# Fitting a minibinder to the sheet face of an AsnC/Lrp domain

The surface covered by the binder was a largely aromatic and aliphatic face of β-strands, bordered by a tyrosine-bearing loop. It belonged to an AsnC/Lrp ligand binding domain-containing transcription regulator from the Asgard group.

Target sequence: MHSQVTVQKESITKMTQAAYILLNVQSGMLEKVQEGLNDIAEVTEVYAVYGIYDLIVKIEFDTMDELKNQVLNNNIIVEGVKNSMTMICVN

Starting binder, 91 residues: SIVIKETKELIEEAEEMLKEEKVSEEEFKKFLRKIISKLSGYEDQEQVFKLFNSLRALLKMKDLENQFRKKMLSDAIAELKEFLKYAEENN

Co-folded model of the target and the binder:
């Protein structure tokens, strides 16, 4: 219950953008992939779905360099990910 | 059959929504609930079960971007078309 932190972040993040990652993971790797995602500050939502995709991930970022480090360098999704699709939302 | 007719109507509705530049979050979520309602009798089919899990996850997510909502509609259309094929083969 920490709305004060949310308000402060919102005033700083008027330039904040979102990306969505749709993931399928290798058998037995779901928990490890989720744990890795939950440790990343830019990841704001993670849903384990058991549906069309195994995971739906929302990332918020301030700069493209942040996104590149998380997506292009595959720091988030290299180990245990079978398939991924990243959608960057342009404002 | 009723399910074939309803599935075709859902696909047509989704395709019409995709023609619009913007699909509001309210319209998007209302349509997801309509899919669940119209096909609720078929959740024992794996493809419907997986679709419903994805739709339920999307209904829980907040502040979805328009581009993401349209991507998810496109994915739902693909799944509905696969289900339509199944339904037609079993009639």
């Amino acid at each position: 219950m920490h709305s004060q932190v949310t308000v402060q972040k919102e005033s700083i993040t008027k330039m904040t953008q979102a990306a969505y990652i749709l993931l399928n993971v290798q058998s037995g790797m779901l928990e490890k992939v989720q744990e890795g995602l939950n440790d990343i500050a830019e990841v704001t939502e993670v849903y384990a779905v058991y549906g069309i995709y195994d995971l739906i991930v929302k990332i918020e970022f301030d700069t493209m360099d942040e996104l590149k480090n998380q997506v292009l360098n595959n720091n988030i999704i290299v180990e245990g990910v079978k398939n991924s699709m990243t959608m960057i939302c342009v404002n | 059959s009723i399910v074939i007719k309803e599935t075709k109507e859902l696909i047509e509705e989704a395709e019409e929504m995709l023609k619009e530049e913007k699909v509001s979050e309210e319209e998007f979520k209302k349509f997801l609930r309509k899919i669940i309602s119209k096909l609720s009798g078929y959740e024992d089919q794996e493809q419907v079960f997986k679709l419903f899990n994805s739709l339920r996850a999307l209904l829980k997510m907040k502040d979805l971007e328009n581009q993401f909502r349209k991507k998810m509609l496109s994915d739902a259309i693909a799944e509905l078309k696969e289900f339509l094929k199944y339904a037609e083969e079993n009639n």

The binder's third helix lay against target Val49 through Ile52, and the following loop crossed target Tyr20, Tyr47 and Lys58. Its fourth helix covered target Leu22, Met85 and Met87. All structures and effects on binding described here were computed, so they are presumably sensible estimates, but none was measured.

## 1. Asp63Ile/Lys71Trp

Binder Asp63 made a backbone hydrogen bond to target Lys58, and binder Lys71 rested on target Met85 and Met87. The double substitution ranked lower than the start. Ile63 kept the bond and Trp71 added target Thr86, but binder Met72 lost target Leu22. The indole may have displaced its neighbour, though neither substitution was tested alone.

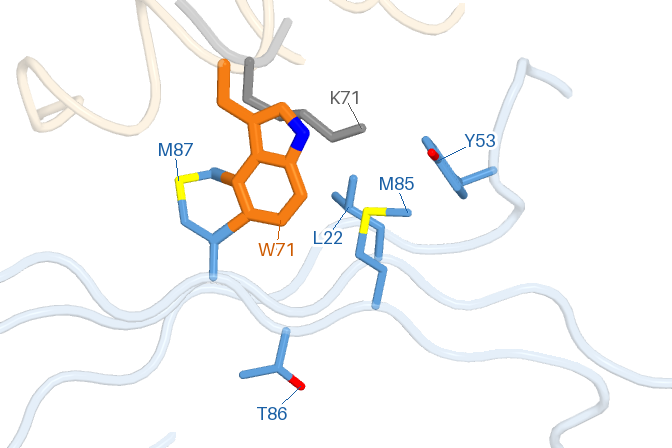
Lys71Trp, with the old side chain gray, the new one orange, and target residues including Met85, Thr86 and Met87 blue. Here and below, any dashes link polar atoms that lie close in one sampled model; some don't hold up in repeat predictions, and the text doesn't count them.

## 2. Lys50Phe/Asn53His

In the third helix, Lys50 touched target Gly51, and Asn53 hydrogen-bonded to the backbone of target Tyr50. Predicted affinity fell sharply relative to the start. Neither new residue could be placed reliably; perhaps one or both rings fitted poorly against the target loop.

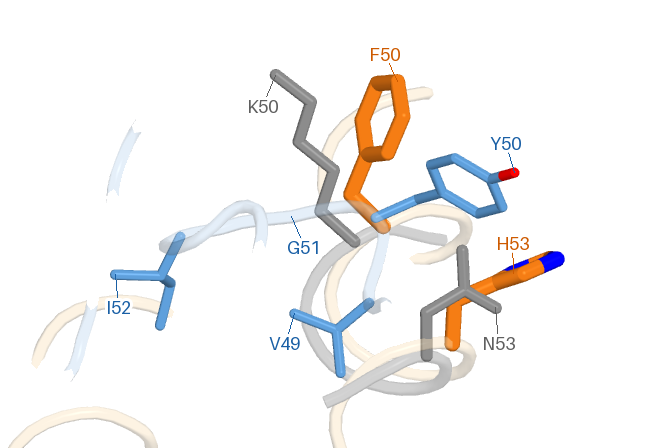
Lys50Phe/Asn53His beside target Val49, Tyr50, Gly51 and Ile52.

## 3. Met61His

Met61, in the binder loop, nestled among target Tyr20, Tyr47 and Ile56. Histidine was predicted to destabilize the starting complex greatly. Its position was uncertain, but a polar ring probably suited this hydrophobic patch less than a flexible thioether.

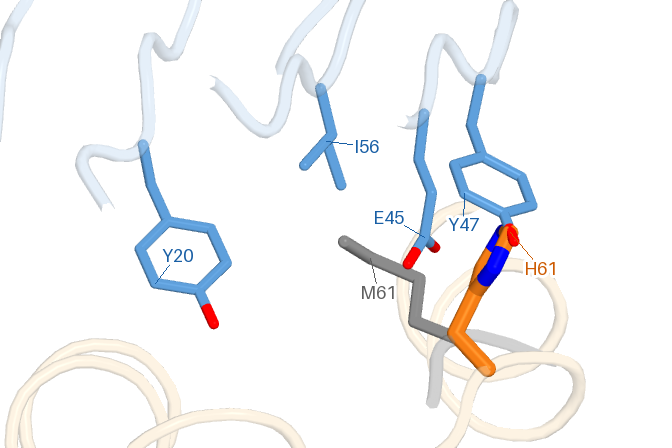
Met61His laid onto the earlier pose, with target Tyr20, Glu45, Tyr47 and Ile56.

## 4. Met61Tyr

The same methionine, with its contacts to target Tyr20, Tyr47 and Ile56, next became tyrosine. This design ranked far below the start and gave no dependable geometry. Two different rings had now fared badly, suggesting that the site needed a slender, adaptable chain.

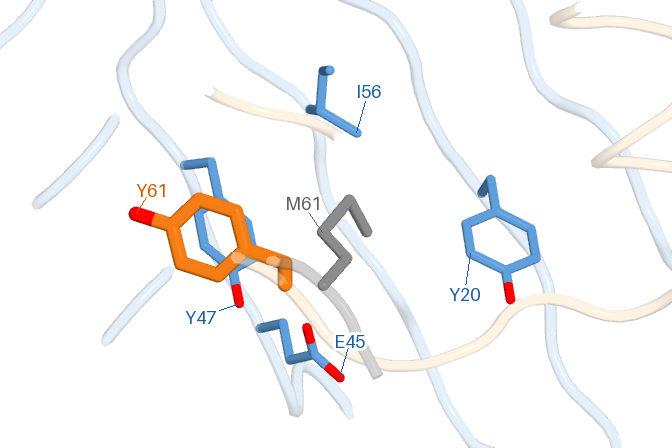
Met61Tyr superimposed on the earlier pose, near target Tyr20, Tyr47 and Ile56.

## 5. Lys62Phe

Binder loop residue Lys62 only grazed target Glu45 and Lys58. Phenylalanine was expected to reduce affinity substantially from the start. The binding arrangement became uncertain, and those faint contacts explained little. Losing a positive charge near target Glu45 may have contributed.

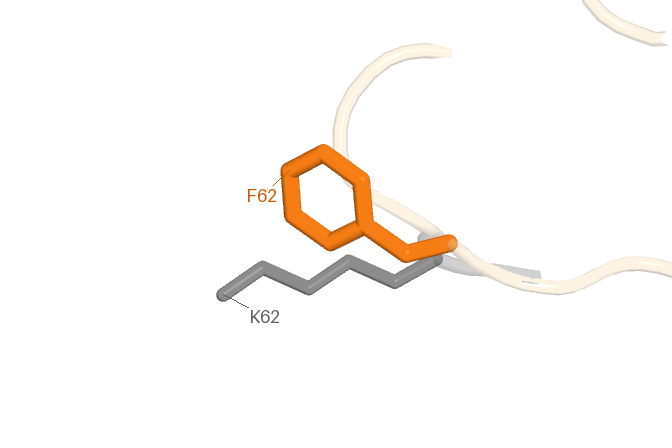
Lys62Phe laid onto the earlier pose, with no target residue near enough to draw.

## 6. Phe68Ile

From the fourth helix, Phe68 pressed against target Tyr20, Leu22 and Met87. The isoleucine design was inferior to the start by the score. Its contacts could not be trusted, but a smaller, branched side chain probably could not span the same patch.

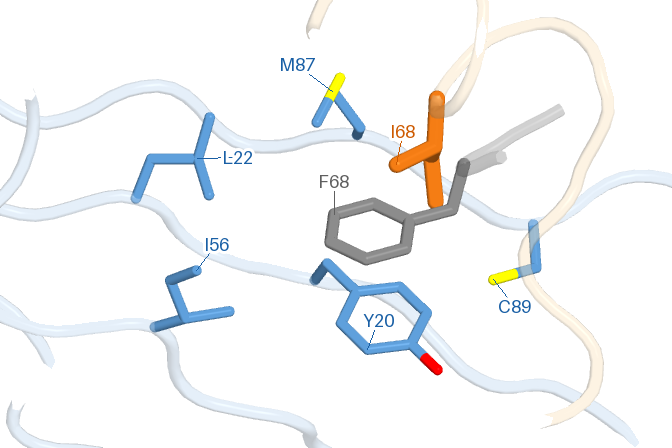
Phe68Ile among target Tyr20, Leu22, Ile56, Met87 and Cys89.

## 7. Lys60Met

Lys60, at the end of the third helix, brushed target Tyr47. With methionine, predicted affinity dropped far below that of the start. No reliable placement emerged, leaving the size of the loss unexplained.

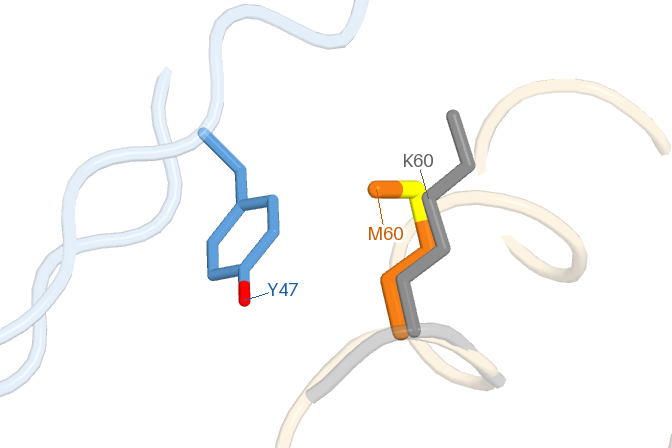
Lys60Met overlaid on the earlier pose, beside target Tyr47.

## 8. Phe49Leu/Leu64Trp

Phe49 in the third helix leaned on target Tyr50, while Leu64 in the binder loop scarcely reached target Tyr20. The pair ranked lower than the start. Leu49 retained its partner, and Trp64 made fuller contact with target Tyr20. Losing an aromatic pairing or crowding the loop might have outweighed that gain.

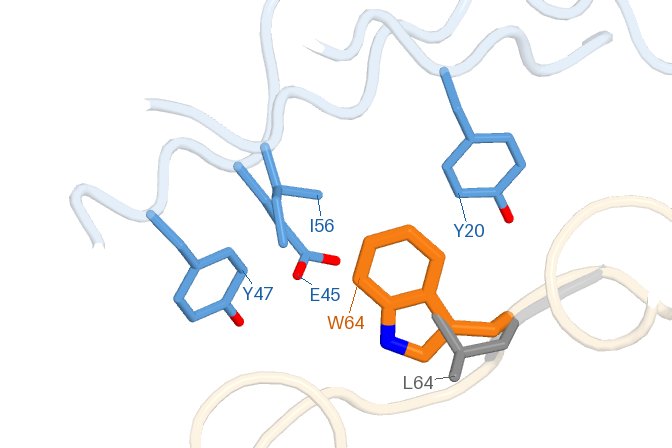
Leu64Trp near target Tyr20, Glu45, Tyr47 and Ile56.

## 9. Ser54Thr/Asp75Trp

Ser54 in the third helix touched target Ile52 and hydrogen-bonded to its backbone; Asp75 in the fourth bonded to target Tyr53. Together the substitutions were predicted to destabilize the starting complex. Both bonds disappeared, Trp75 settled against target Ile52, and binder Phe68 lost target Leu22. The indole may have crowded Thr54, which kept only glancing contacts.

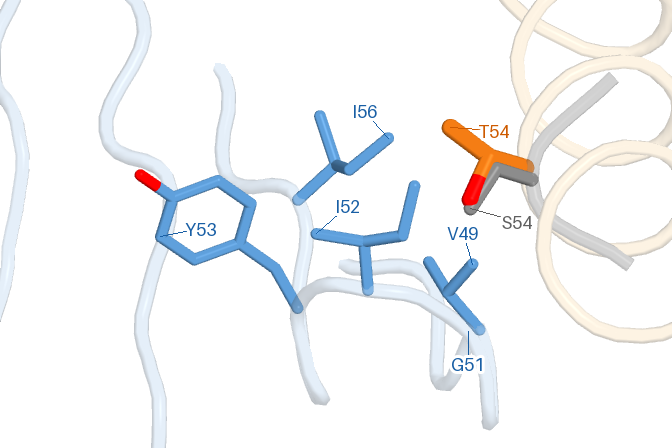
Ser54Thr with target Val49, Gly51, Ile52, Tyr53 and Ile56.

## 10. Leu64Ile

Binder Leu64, in marginal contact with target Tyr20, was exchanged for its isomer. Predicted affinity rose over the start, making this the best design so far. Ile64 remained peripheral, but binder Phe68 now reached target Ile56. Branching nearer the backbone may have adjusted how the loop seated the fourth helix.

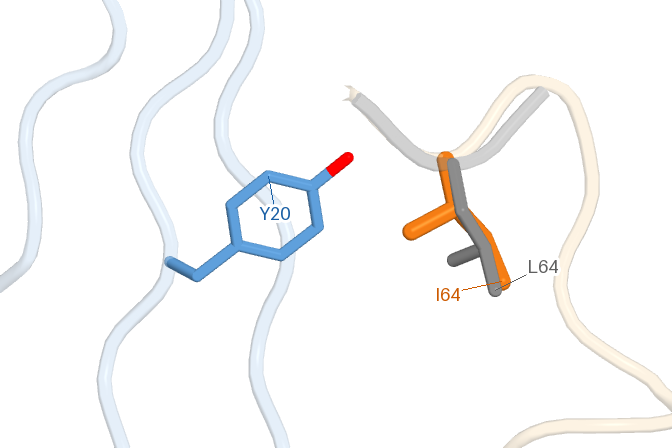
Leu64Ile beside target Tyr20.

## 11. Ser54Thr

With Ile64 carried forward, binder Ser54, the hydrogen-bonding partner of target Ile52, became threonine. The design ranked higher than the best design so far and replaced it. Thr54 preserved both the bond and the packing, and its methyl group may have steadied the hydroxyl. This pointed to Asp75Trp as the likelier liability in design 9, although the backgrounds differed.

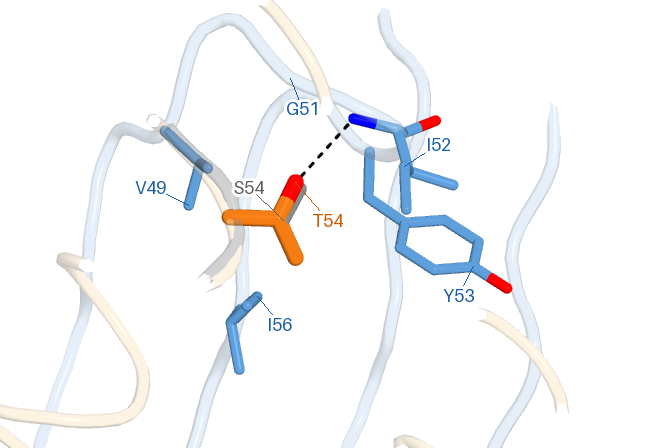
Ser54Thr beside target Ile52, with Val49, Gly51, Tyr53 and Ile56 around it.

## 12. Leu32Ala

Leu32, in the binder's second helix, had no persistent contact with the target. Alanine was expected to reduce affinity relative to design 11. Although the fourth helix gained contacts, binder Lys60 lost the packing and backbone hydrogen bond it had by then formed with target Tyr47. Binder Lys62 also lost its backbone bond to target Lys58. Leucine probably supported the fold that positioned this segment.

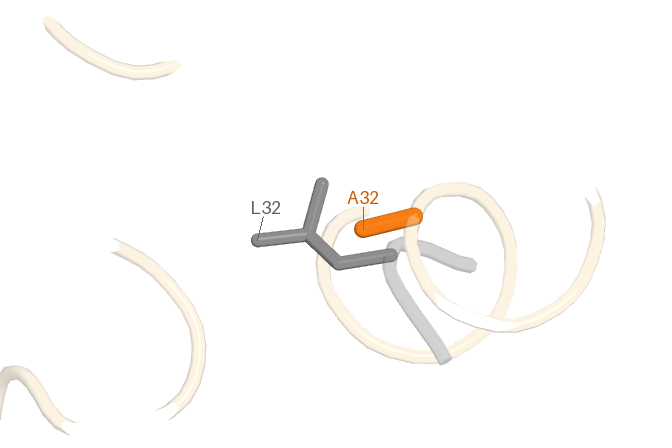
Leu32Ala, with no target residue close enough to show.

## 13. Asp63Asn/Glu79Gln

Binder Asp63 bonded through its backbone to target Lys58, and Glu79 in the fourth helix lay against target Ile52. The pair of amides was superior to design 11 by the score, and both were kept. Those contacts persisted, and binder Met61 gained target Lys58. Neutral side chains may have been easier to shield from water, but their separate contributions were unresolved.

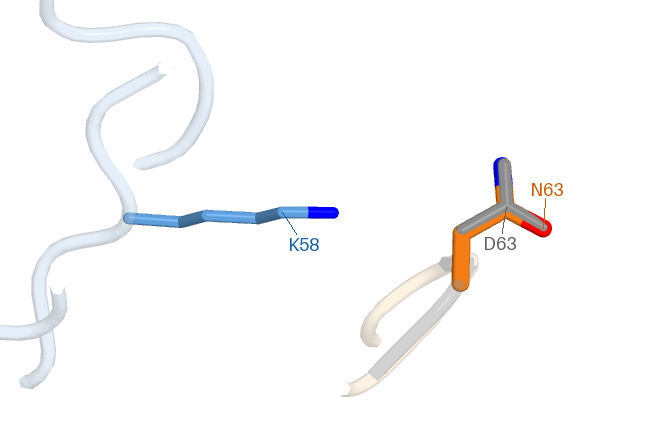
Asp63Asn beside target Lys58.

## 14. Asn53Met

Binder Asn53 hydrogen-bonded to the backbone of target Tyr50. Methionine was predicted to destabilize the complex severely compared with design 13. Met53 touched the tyrosine without bonding to it, and binder Glu46 and Lys50 lost their contacts with that residue too. The amide seemed to organize this edge of the interface, consistent with design 2.

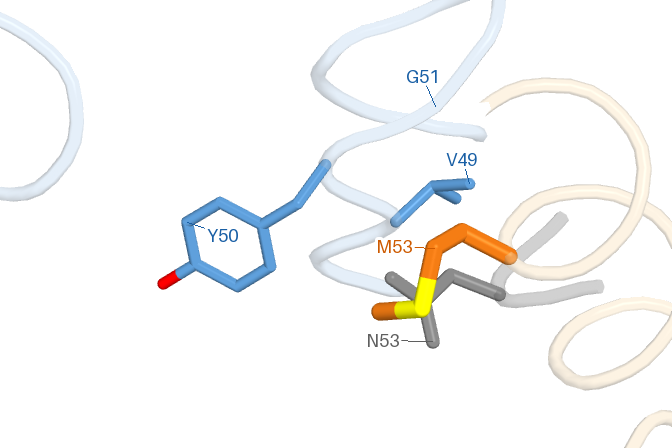
Asn53Met against target Val49, Tyr50 and Gly51.

## 15. Gln67Trp/Phe68Trp

In the fourth helix, Gln67 contacted target Cys89 and bonded to the backbone of target Val90, while Phe68 covered target Tyr20, Leu22 and Met87. The design ranked far below the best design so far. Neither tryptophan had a trustworthy position. Adjacent indoles were plausibly too bulky, and the glutamine's bond may also have been missed.

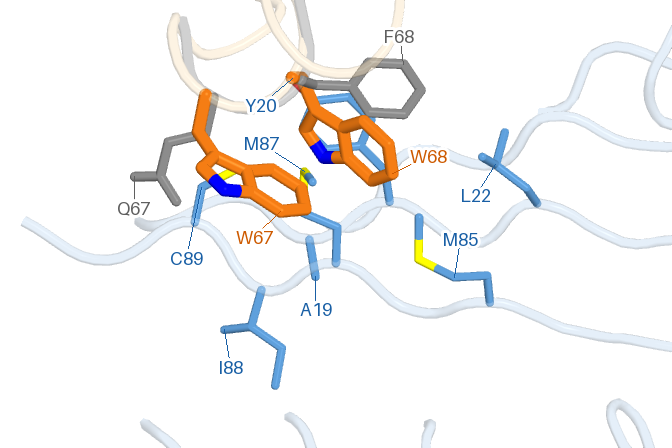
Gln67Trp/Phe68Trp laid onto the earlier pose, near target Tyr20, Leu22, Met87 and Cys89.

## 16. Lys50Val

Binder Lys50 by now lay along target Tyr50 and Gly51. Valine made predicted affinity fall steeply from design 13. It touched target Gly51 and Ile52 but missed Tyr50, and binder Met61 lost target Lys58. Together with design 2, this suggested a preference for a long, flexible chain here.

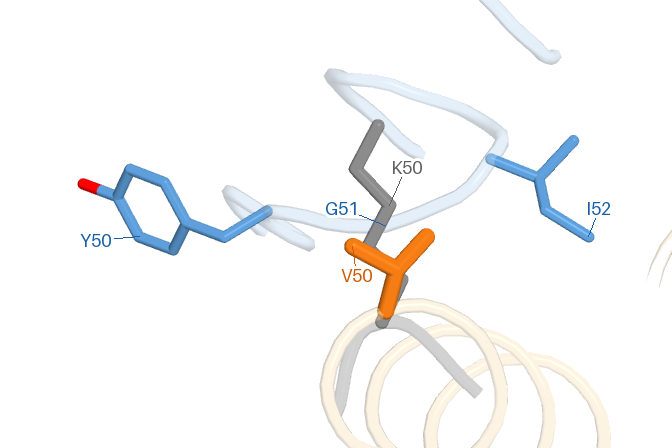
Lys50Val beside target Tyr50, Gly51 and Ile52.

## 17. Phe68Ile

Binder Phe68, still spanning target Tyr20, Leu22 and Met87, became isoleucine in the newer background. The result was greatly inferior to design 13 by the score. Ile68 kept target Tyr20 and Met87 but lost Leu22, while binder Ala57 and Lys60 let go of target Tyr47. The phenyl ring apparently helped seat the binder well beyond its own patch.

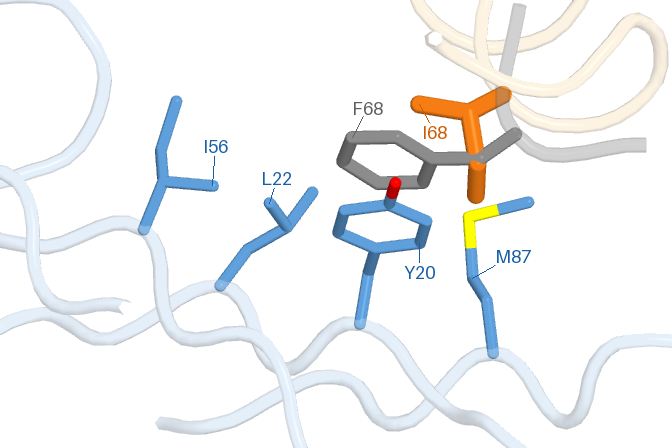
Phe68Ile with target Tyr20, Leu22, Ile56 and Met87.

## What the predictions favored

Design 13 was the best overall. It carried Ser54Thr/Asp63Asn/Leu64Ile/Glu79Gln, ranked far above the start and had a confidently predicted interface.

Final sequence: SIVIKETKELIEEAEEMLKEEKVSEEEFKKFLRKIISKLSGYEDQEQVFKLFNTLRALLKMKNIENQFRKKMLSDAIAQLKEFLKYAEENN

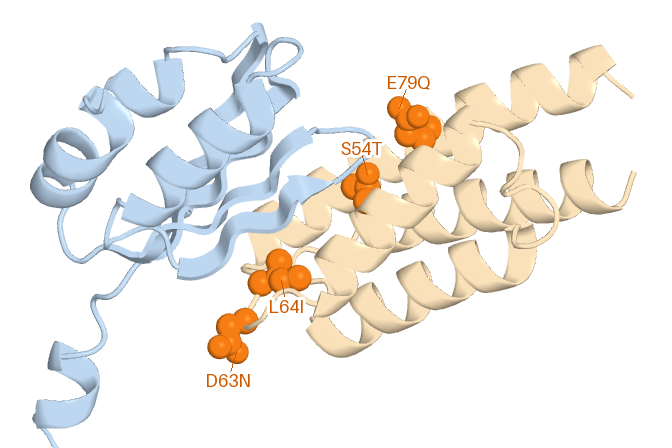
The final complex, with the target pale blue, the binder pale orange and the substituted side chains as orange spheres.

On the target's strands, the predictions favored a flexible hydrophobic methionine at binder position 61 and a phenyl ring at 68, flanked by binder Gln67, Lys71 and Met72. Backbone hydrogen bonds from binder positions 60, 62, 63 and 65 secured the connecting segment to target Tyr47, Lys58 and Tyr20.

At the target loop, they favored compact hydrogen-bonding side chains from the binder, Asn53, Thr54 and probably Asp75, alongside the long Lys50. The gains came from conservative substitutions: β-branching at 54 and 64, and neutral amides at 63 and 79 together.

The predictions argued against rings at binder position 61, shrinking Phe68 or the supporting Leu32, and hydrophobic replacements for Lys50, Asn53, Lys60 or Lys62. Every design that added tryptophan also ranked lower, though each contained a second substitution.